# Shaping a minibinder for a GIY-YIG domain protein

An arginine projects from a loop of the target, a GIY-YIG domain-containing protein from the PVC group of bacteria. Near it lie a loop tyrosine or helix-borne aromatic surface and a strand with exposed backbone groups. A helical minibinder of 94 residues lies across this site.

Target sequence: MVPSLSRDTPVVYILSLRSGVFYVGCSTDFEARLREHEHGTACHTTRVDPPEGLLFVEVQPDFPTARRREAQIKRWSRAKKQALVNRDYRLLQQLSRSRE

Starting binder: SDDFFLEAANLSEEEKAEIRREKRELEEEIDRLKRRAREVLRSSGEDSRRERRRLRRQLLRLMVEFQLAENRAPTDPAHNQRIIQSAFRSAVAL

Modelled complex:
Amino acid sequence: MVPSLSRDTPVVYILSLRSGVFYVGCSTDFEARLREHEHGTACHTTRVDPPEGLLFVEVQPDFPTARRREAQIKRWSRAKKQALVNRDYRLLQQLSRSRE
Amino acid sequence: SDDFFLEAANLSEEEKAEIRREKRELEEEIDRLKRRAREVLRSSGEDSRRERRRLRRQLLRLMVEFQLAENRAPTDPAHNQRIIQSAFRSAVAL
């Protein structure tokens, strides 16, 4: 059984933007947040470089944990983010041992 | 940082197979909603606007459920990217 998202479910997510850049974010109401990204009212980055895909979502137990996870993933290299997006956990582990 | 490795390592092959079956069911449902979206987008008016909002929410929920299932039982990334990107385009159009 794949669990359904309910309201107030903290998530961390990765979007692909029009430029090909990965955008990392978190939210407790992901549908509303995605609408803000699409309408250009979420932040400057996705206003000038609109989202084109949803590459990754994970659930977190609470919002503070989601914020910490978001910050952790944001500082990853492109290669680490790509490994996560591909769910290539062995590569992700290998890249984490080398550097963040 | 290693949370996915820990979770994936704890699932049996039976559990992974069940999740992959559920992913295939999600793919089929996504395809059905994409077809409905194309039909609804051909019409206009307030009834069409309300139906578009409902379909968009449903598509987004299925895309998220698909990504959560992919975390636990990964499959072909290229295939999955095509599914999600197509669903995302439908959701944006609605």

All structures and outcomes here are computed, so every statement about binding is a prediction rather than a measurement. Each candidate carries a few swaps in the binder and is compared with the parent sequence, the best design up to that point.

## 1. What do R56->S, N71->Q and Q85->T do?

Result: Computed binding holds level, and the parent sequence stays. In helix 3, binder S56 gives up a salt bridge to target E38 but also escapes the like charge of R35. Binder Q71 loses the asparagine's hydrogen bonds to target V57, R87 and Y89, while T85 meets target P61. The binder sits in a different pose, so the tie says little about each swap.

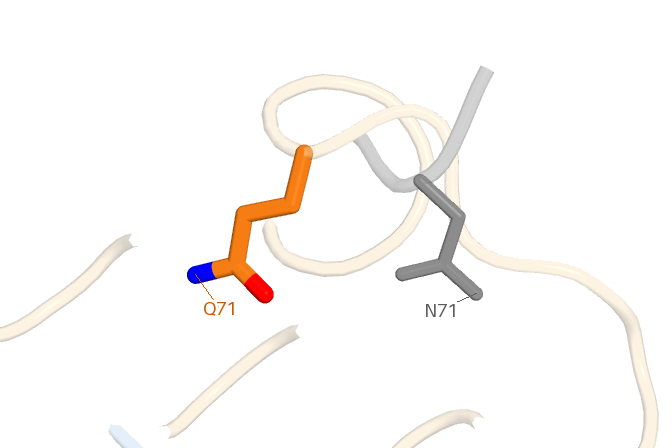
N71->Q, with the old binder laid onto the new pose and no target residue close enough to draw; close-ups show old side chains gray, new ones orange and target residues blue. In every panel, a dashed line is a polar contact in that particular model; the discussion ignores those that don't recur across predictions.

## 2. How does the binder fare with S1->H, E65->L and F88->S?

Result: The predicted loss is large. Binder F88, in helix 4, covers target L34 and the stretch from P51 to L54. Serine hydrogen-bonds to the target's L54 backbone but leaves most of that patch bare, a likely cost. Binder H1 only grazes the target, and L65 rests against target P3.

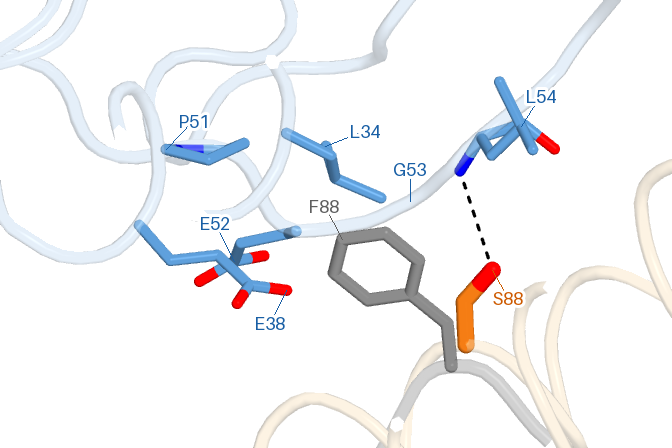
F88->S beside target L34, E38 and P51 to L54.

## 3. What follows from F5->Y, V64->F and V92->A?

Result: The candidate ranks about even and is not kept. In helix 1, binder Y5 adds hydrogen bonds to target E58 and R69. Binder F64 extends the valine's hydrophobic contacts with target L5, F30 and V57 to V11, while A92 nearly lets go of target E38. Gains and losses may cancel.

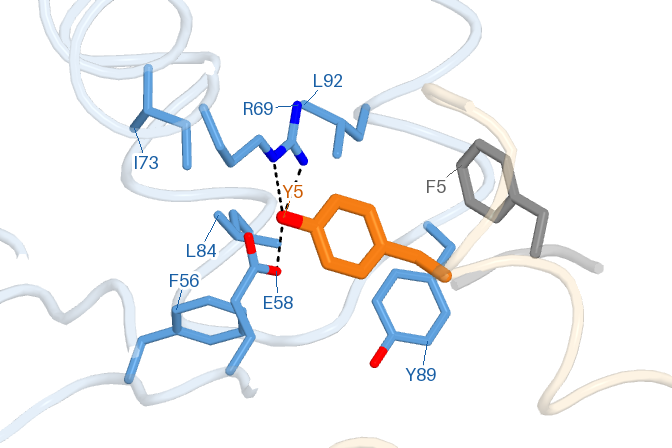
F5->Y, with the old binder laid onto the new pose, near target F56, E58, R69 and Y89.

## 4. What happens with L68->T and F88->L?

Result: Computed binding goes down sharply, and the binder cannot be placed reliably. In the parent sequence, L68 lies against target V57 and V59, and F88 covers the patch around target L54. Both swaps shrink hydrophobic side chains, a plausible cause, though neither is tested alone.

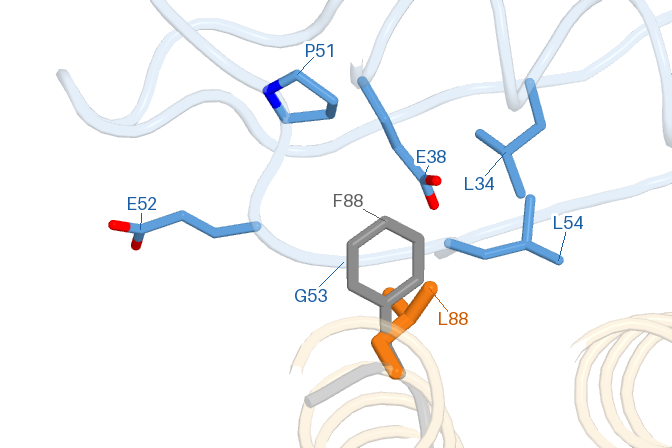
F88->L, laid onto the earlier design's pose, near target L34 and P51 to L54.

## 5. Do E22->K and Q85->E change anything?

Result: The pair is predicted to impair binding severely. Binder K22, in helix 2, merely brushes target V2, and position 85 loses its faint touch on target E52. A new glutamate might be repelled by E52, but the contacts do not explain so large a drop.

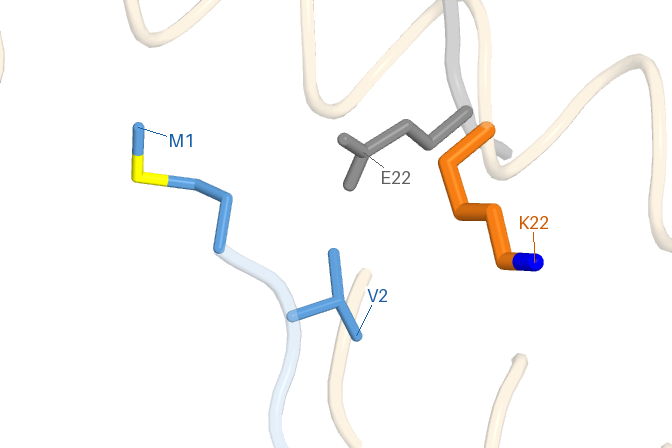
E22->K near target M1 and V2.

## 6. Where do Q67->E and E70->D leave the design?

Result: It ranks far lower. Both new helix 3 side chains form salt bridges with target R87, but binder 67 loses its hydrogen bond to the target's L54 backbone. Glutamate lacks glutamine's hydrogen-bond donor, and placing its charge against a strand may be costly. Binder F88 also slips off target L34.

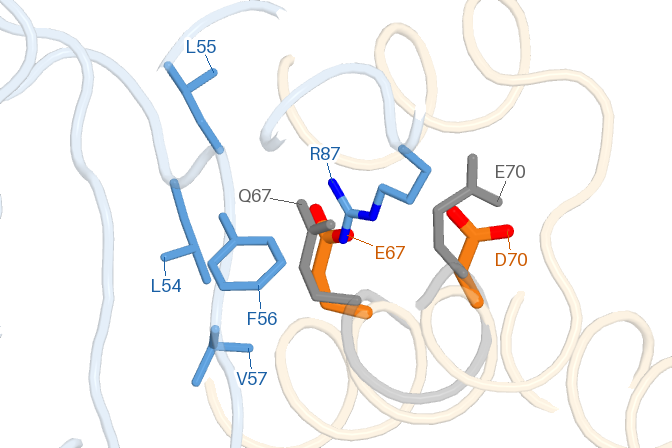
Q67->E and E70->D with target L54 to V57 and R87.

## 7. What is the effect of F4->Y and F5->L?

Result: The pair brings a predicted gain and enters the parent sequence. Binder F4 simply leans on target E58, whereas Y4 hydrogen-bonds to it and sets its ring against target F56, L84 and Y89. Binder L5 keeps contact with target Y89 and reaches R90 and Q93. Tyrosine seems suited to a hydrophobic recess with an acidic rim, though the swaps share the credit.

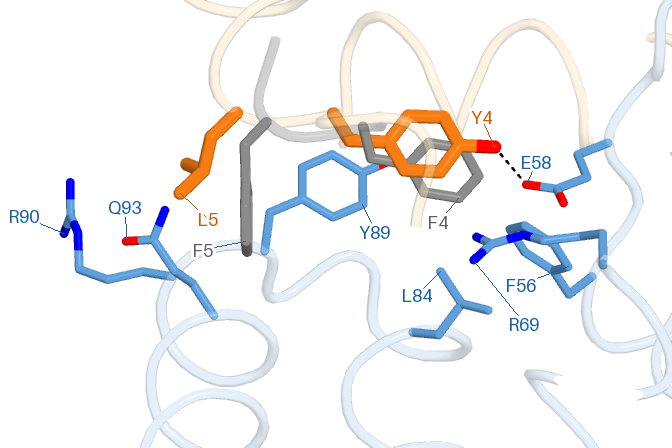
F4->Y and F5->L among target F56, E58, L84, Y89 and R90.

## 8. How do Y4->F and E70->M compare with the parent sequence?

Result: This combination is computed to be unfavorable. Without its hydroxyl, binder 4 loses the bond to target E58 and withdraws from F56, L84 and Y89. Binder M70 lies against target R87 much as glutamate does. This supports a role for the tyrosine without isolating it.

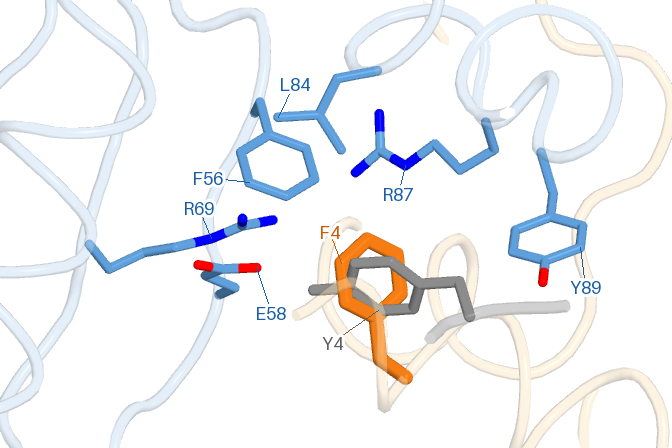
Y4->F near target F56, E58, L84 and Y89.

## 9. What comes of D2->N, R61->N and P77->V?

Result: Computed binding goes up, and all three swaps carry forward. Binder N2 gives up a hydrogen bond to target Q60 but removes a negative charge near target E58. Binder N61 skims the target's N-terminal loop, and V77 settles against target N86, which proline hardly reaches. Less repulsion and closer packing could both contribute.

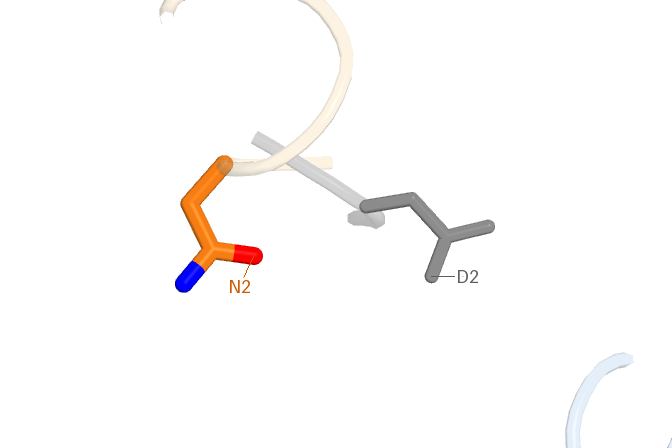
D2->N, with the old binder laid onto the new pose and no target residue close enough to draw.

## 10. What do Q67->F and Q81->M bring?

Result: They bring a large predicted loss. Binder F67 spreads over target L54 to V57 and R87 but cannot make glutamine's hydrogen bonds. In helix 4, M81 touches target L55 without the former bond to its backbone. Binder Y4 also loses target F56 and E58. Removing both amides may leave the strand's polar groups poorly partnered.

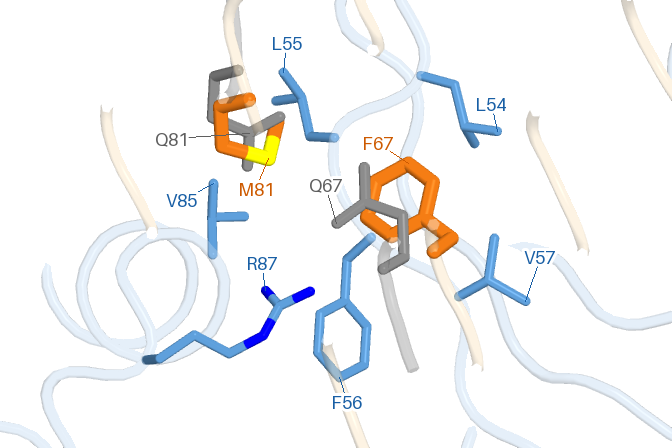
Q67->F and Q81->M along target L54 to V57 and R87.

## 11. What if Q67->F comes with F88->Y?

Result: The ranking hardly moves, and the parent sequence stands. Binder F67 again lies along the target strand, this time with Q81 retained. Binder Y88 covers target E52 to L54 but misses L34 and P51. Phenylalanine at 67 can evidently be tolerated, so candidate 10's loss may involve Q81->M.

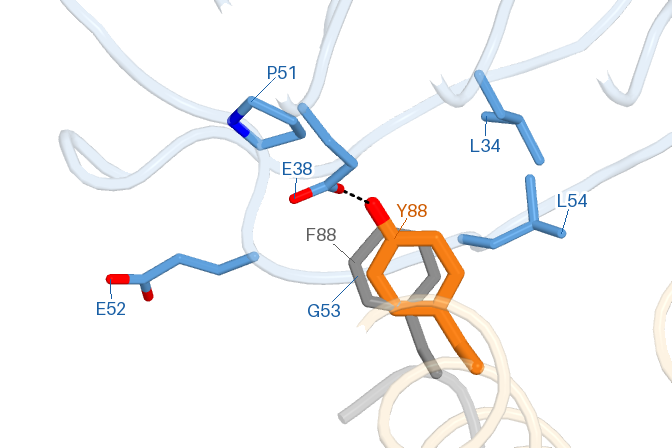
F88->Y beside target L34 and P51 to L54.

## 12. How do L5->F, S12->T and Q81->L turn out?

Result: The candidate ranks lower. Binder F5 keeps target Y89 but loses R90, and loop position 12 stays off the interface. Binder L81, like methionine, trades the hydrogen bond to the target's L55 backbone for nonpolar contact, again suggesting that 81 suits a polar side chain.

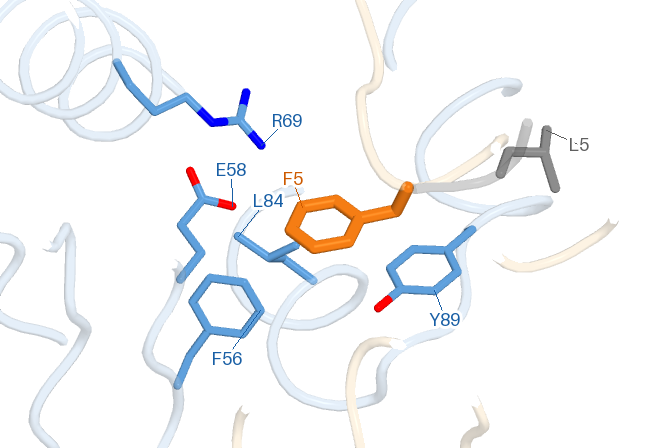
L5->F, with the old binder laid onto the new pose, near target F56, L84 and Y89.

## 13. What about A9->E together with Q67->F and F88->Y?

Result: Predicted binding is essentially unchanged, so nothing is adopted. Binder E9 gains a salt bridge to target R90, while F67 and Y88 repeat their contacts from candidate 11. That candidate also ties, so the bridge appears to add little, perhaps because water competes for both charges.

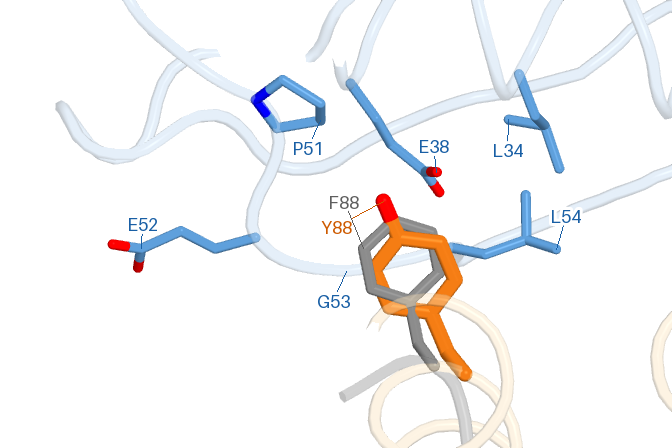
F88->Y near target L34, E38 and P51 to L54.

## 14. What do E70->P and V92->M do to the interface?

Result: The swaps are computed to be strongly unfavorable. Binder P70 leaves target R87, and Y4 loses its hold on target F56, E58 and Y89. Binder M92 keeps target E38 and adds L34. Proline lacks the backbone NH that a helix needs, so distortion of helix 3 is a reasonable suspect.

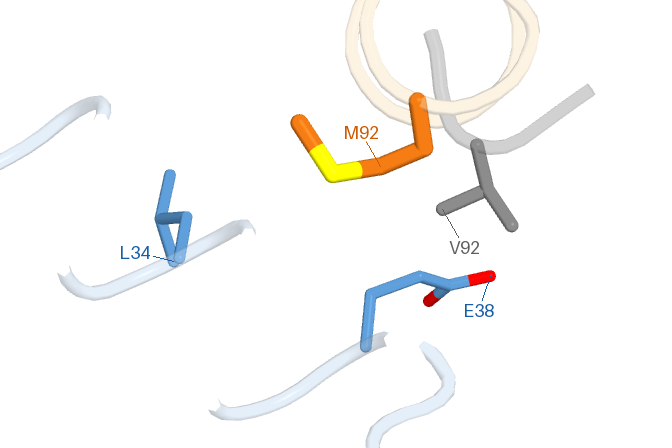
V92->M with target L34 and E38.

## 15. How does the design respond to N61->S, Q81->R and F88->Y?

Result: Computed binding stays about the same, and the swaps are set aside. Binder S61 hydrogen-bonds to the backbone of target L5. Binder R81 bonds to target N86 in place of L55, and Y88 again covers target E52 to L54. The new polar contacts may offset the loss of backbone bonds from binder Q67, Q81 and Q85.

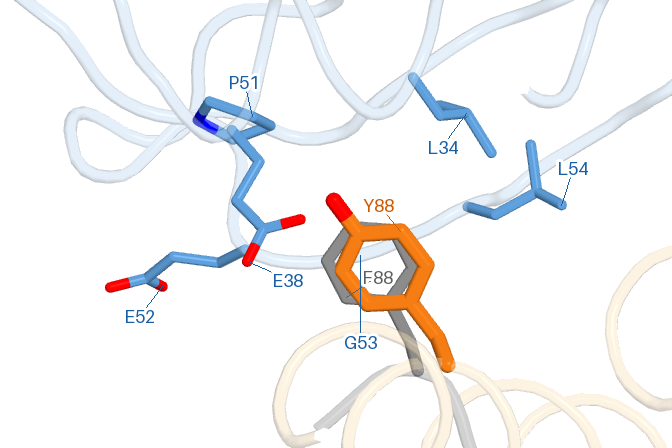
F88->Y against target E52 to L54, with L34 and P51 nearby.

## 16. What is the outcome of R56->S, L62->F and E70->R?

Result: The candidate ranks much lower, with no dependable placement on the target. In the parent sequence, R56 sits near target R35, L62 touches target V2, and E70 lies against target R87. Since R56->S appears in an earlier tie, repulsion between binder R70 and target R87 is a plausible but unproven cause.

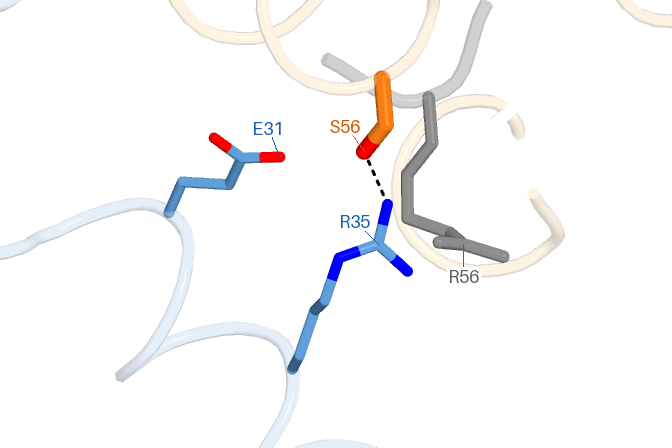
R56->S near target E31 and R35.

## 17. What changes with L62->F and V92->Y?

Result: There is no clear predicted gain or loss, and the parent sequence remains. Binder F62 still touches target V2, and Y92 still meets target E38, so the rings find no new partners. Tolerance of F62 here points further toward E70->R in candidate 16.

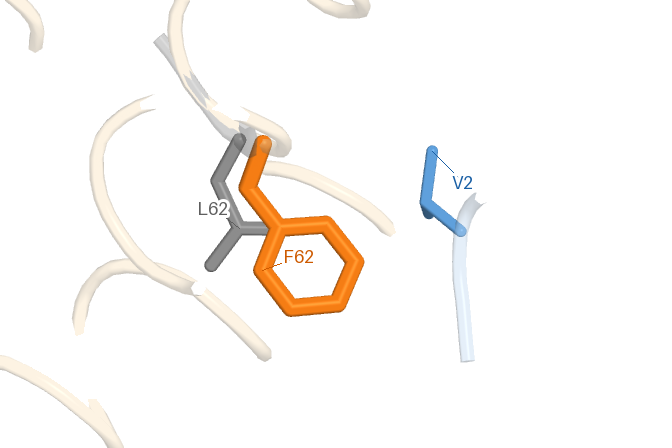
L62->F next to target V2.

## 18. How do Q67->N, L68->E and F88->G rank?

Result: Together they are predicted to impair binding greatly. The shorter binder N67 still bonds to target R87 but no longer reaches L54 or V57. Binder E68 puts a charge by target E58 and scarcely meets V59, while G88 leaves the target's L34 patch uncovered. The pose shifts, and any of these changes could contribute.

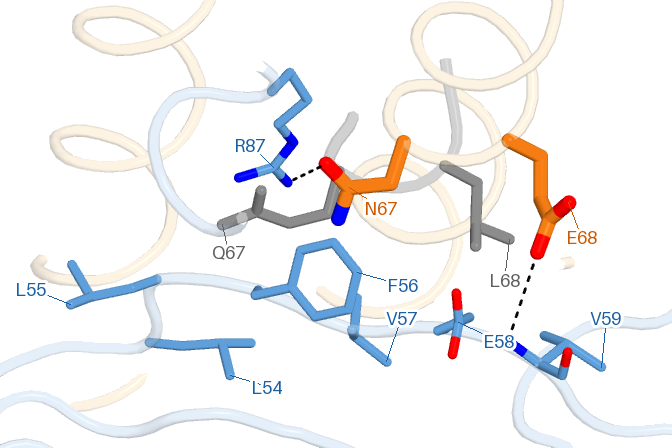
Q67->N and L68->E along target L54 to V59 and R87.

## 19. What results from S1->R, E65->R and E70->L?

Result: The candidate ranks level with the parent sequence, which is retained. Binder R1 has no lasting contact, and R65 touches target V2 rather than P3. Binder L70 rests against target R87, suggesting that a negative charge is not essential there.

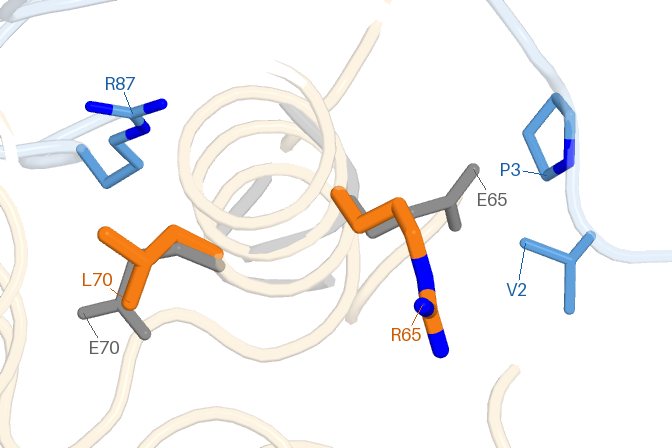
E65->R and E70->L with target V2, P3 and R87.

## Which design ranks highest?

Candidate 9 is the best overall, carrying D2->N, F4->Y, F5->L, R61->N and P77->V. It ranks higher than the start, and its interface is predicted with confidence.

Final binder: SNDYLLEAANLSEEEKAEIRREKRELEEEIDRLKRRAREVLRSSGEDSRRERRRLRRQLLNLMVEFQLAENRAPTDVAHNQRIIQSAFRSAVAL

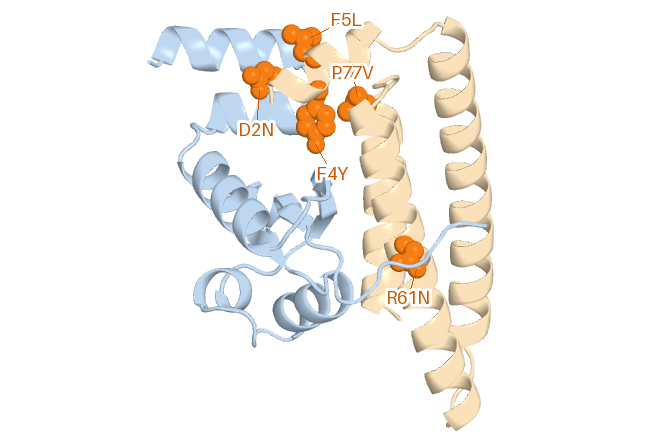
The final complex, with the target pale blue, the binder pale orange and side chains that differ from the start as orange spheres.

## What does this target want from a binder?

The predictions favor hydrophobic packing around a hydrogen-bonded strand. At binder 4 they favor tyrosine, which meets target F56, L84 and Y89 and bonds to E58, accompanied by leucine at 5 and a neutral residue at 2. At binder 88 they favor an aromatic ring over target E52 to L54: tyrosine is tolerated, while every candidate with a smaller residue falls sharply.

In the final model, binder L60, V64 and L68 supply nonpolar contact from target L34 across to V59, and V77 meets target N86. Binder Q67, N71, Q81 and Q85 offer amides to the target backbone, with Q67 and N71 also engaging R87. Position 81 seems to prefer a hydrogen-bonding side chain, while 67 can accept phenylalanine alongside Q81 and Y88.

Since the swaps come in groups, these preferences are inferences. The predictions argue against glutamate or asparagine at binder 67, small or charged residues at 68, and proline, arginine or aspartate at 70. Added salt bridges bring no predicted gain in these candidates, so preserving the packing and backbone hydrogen bonds comes first.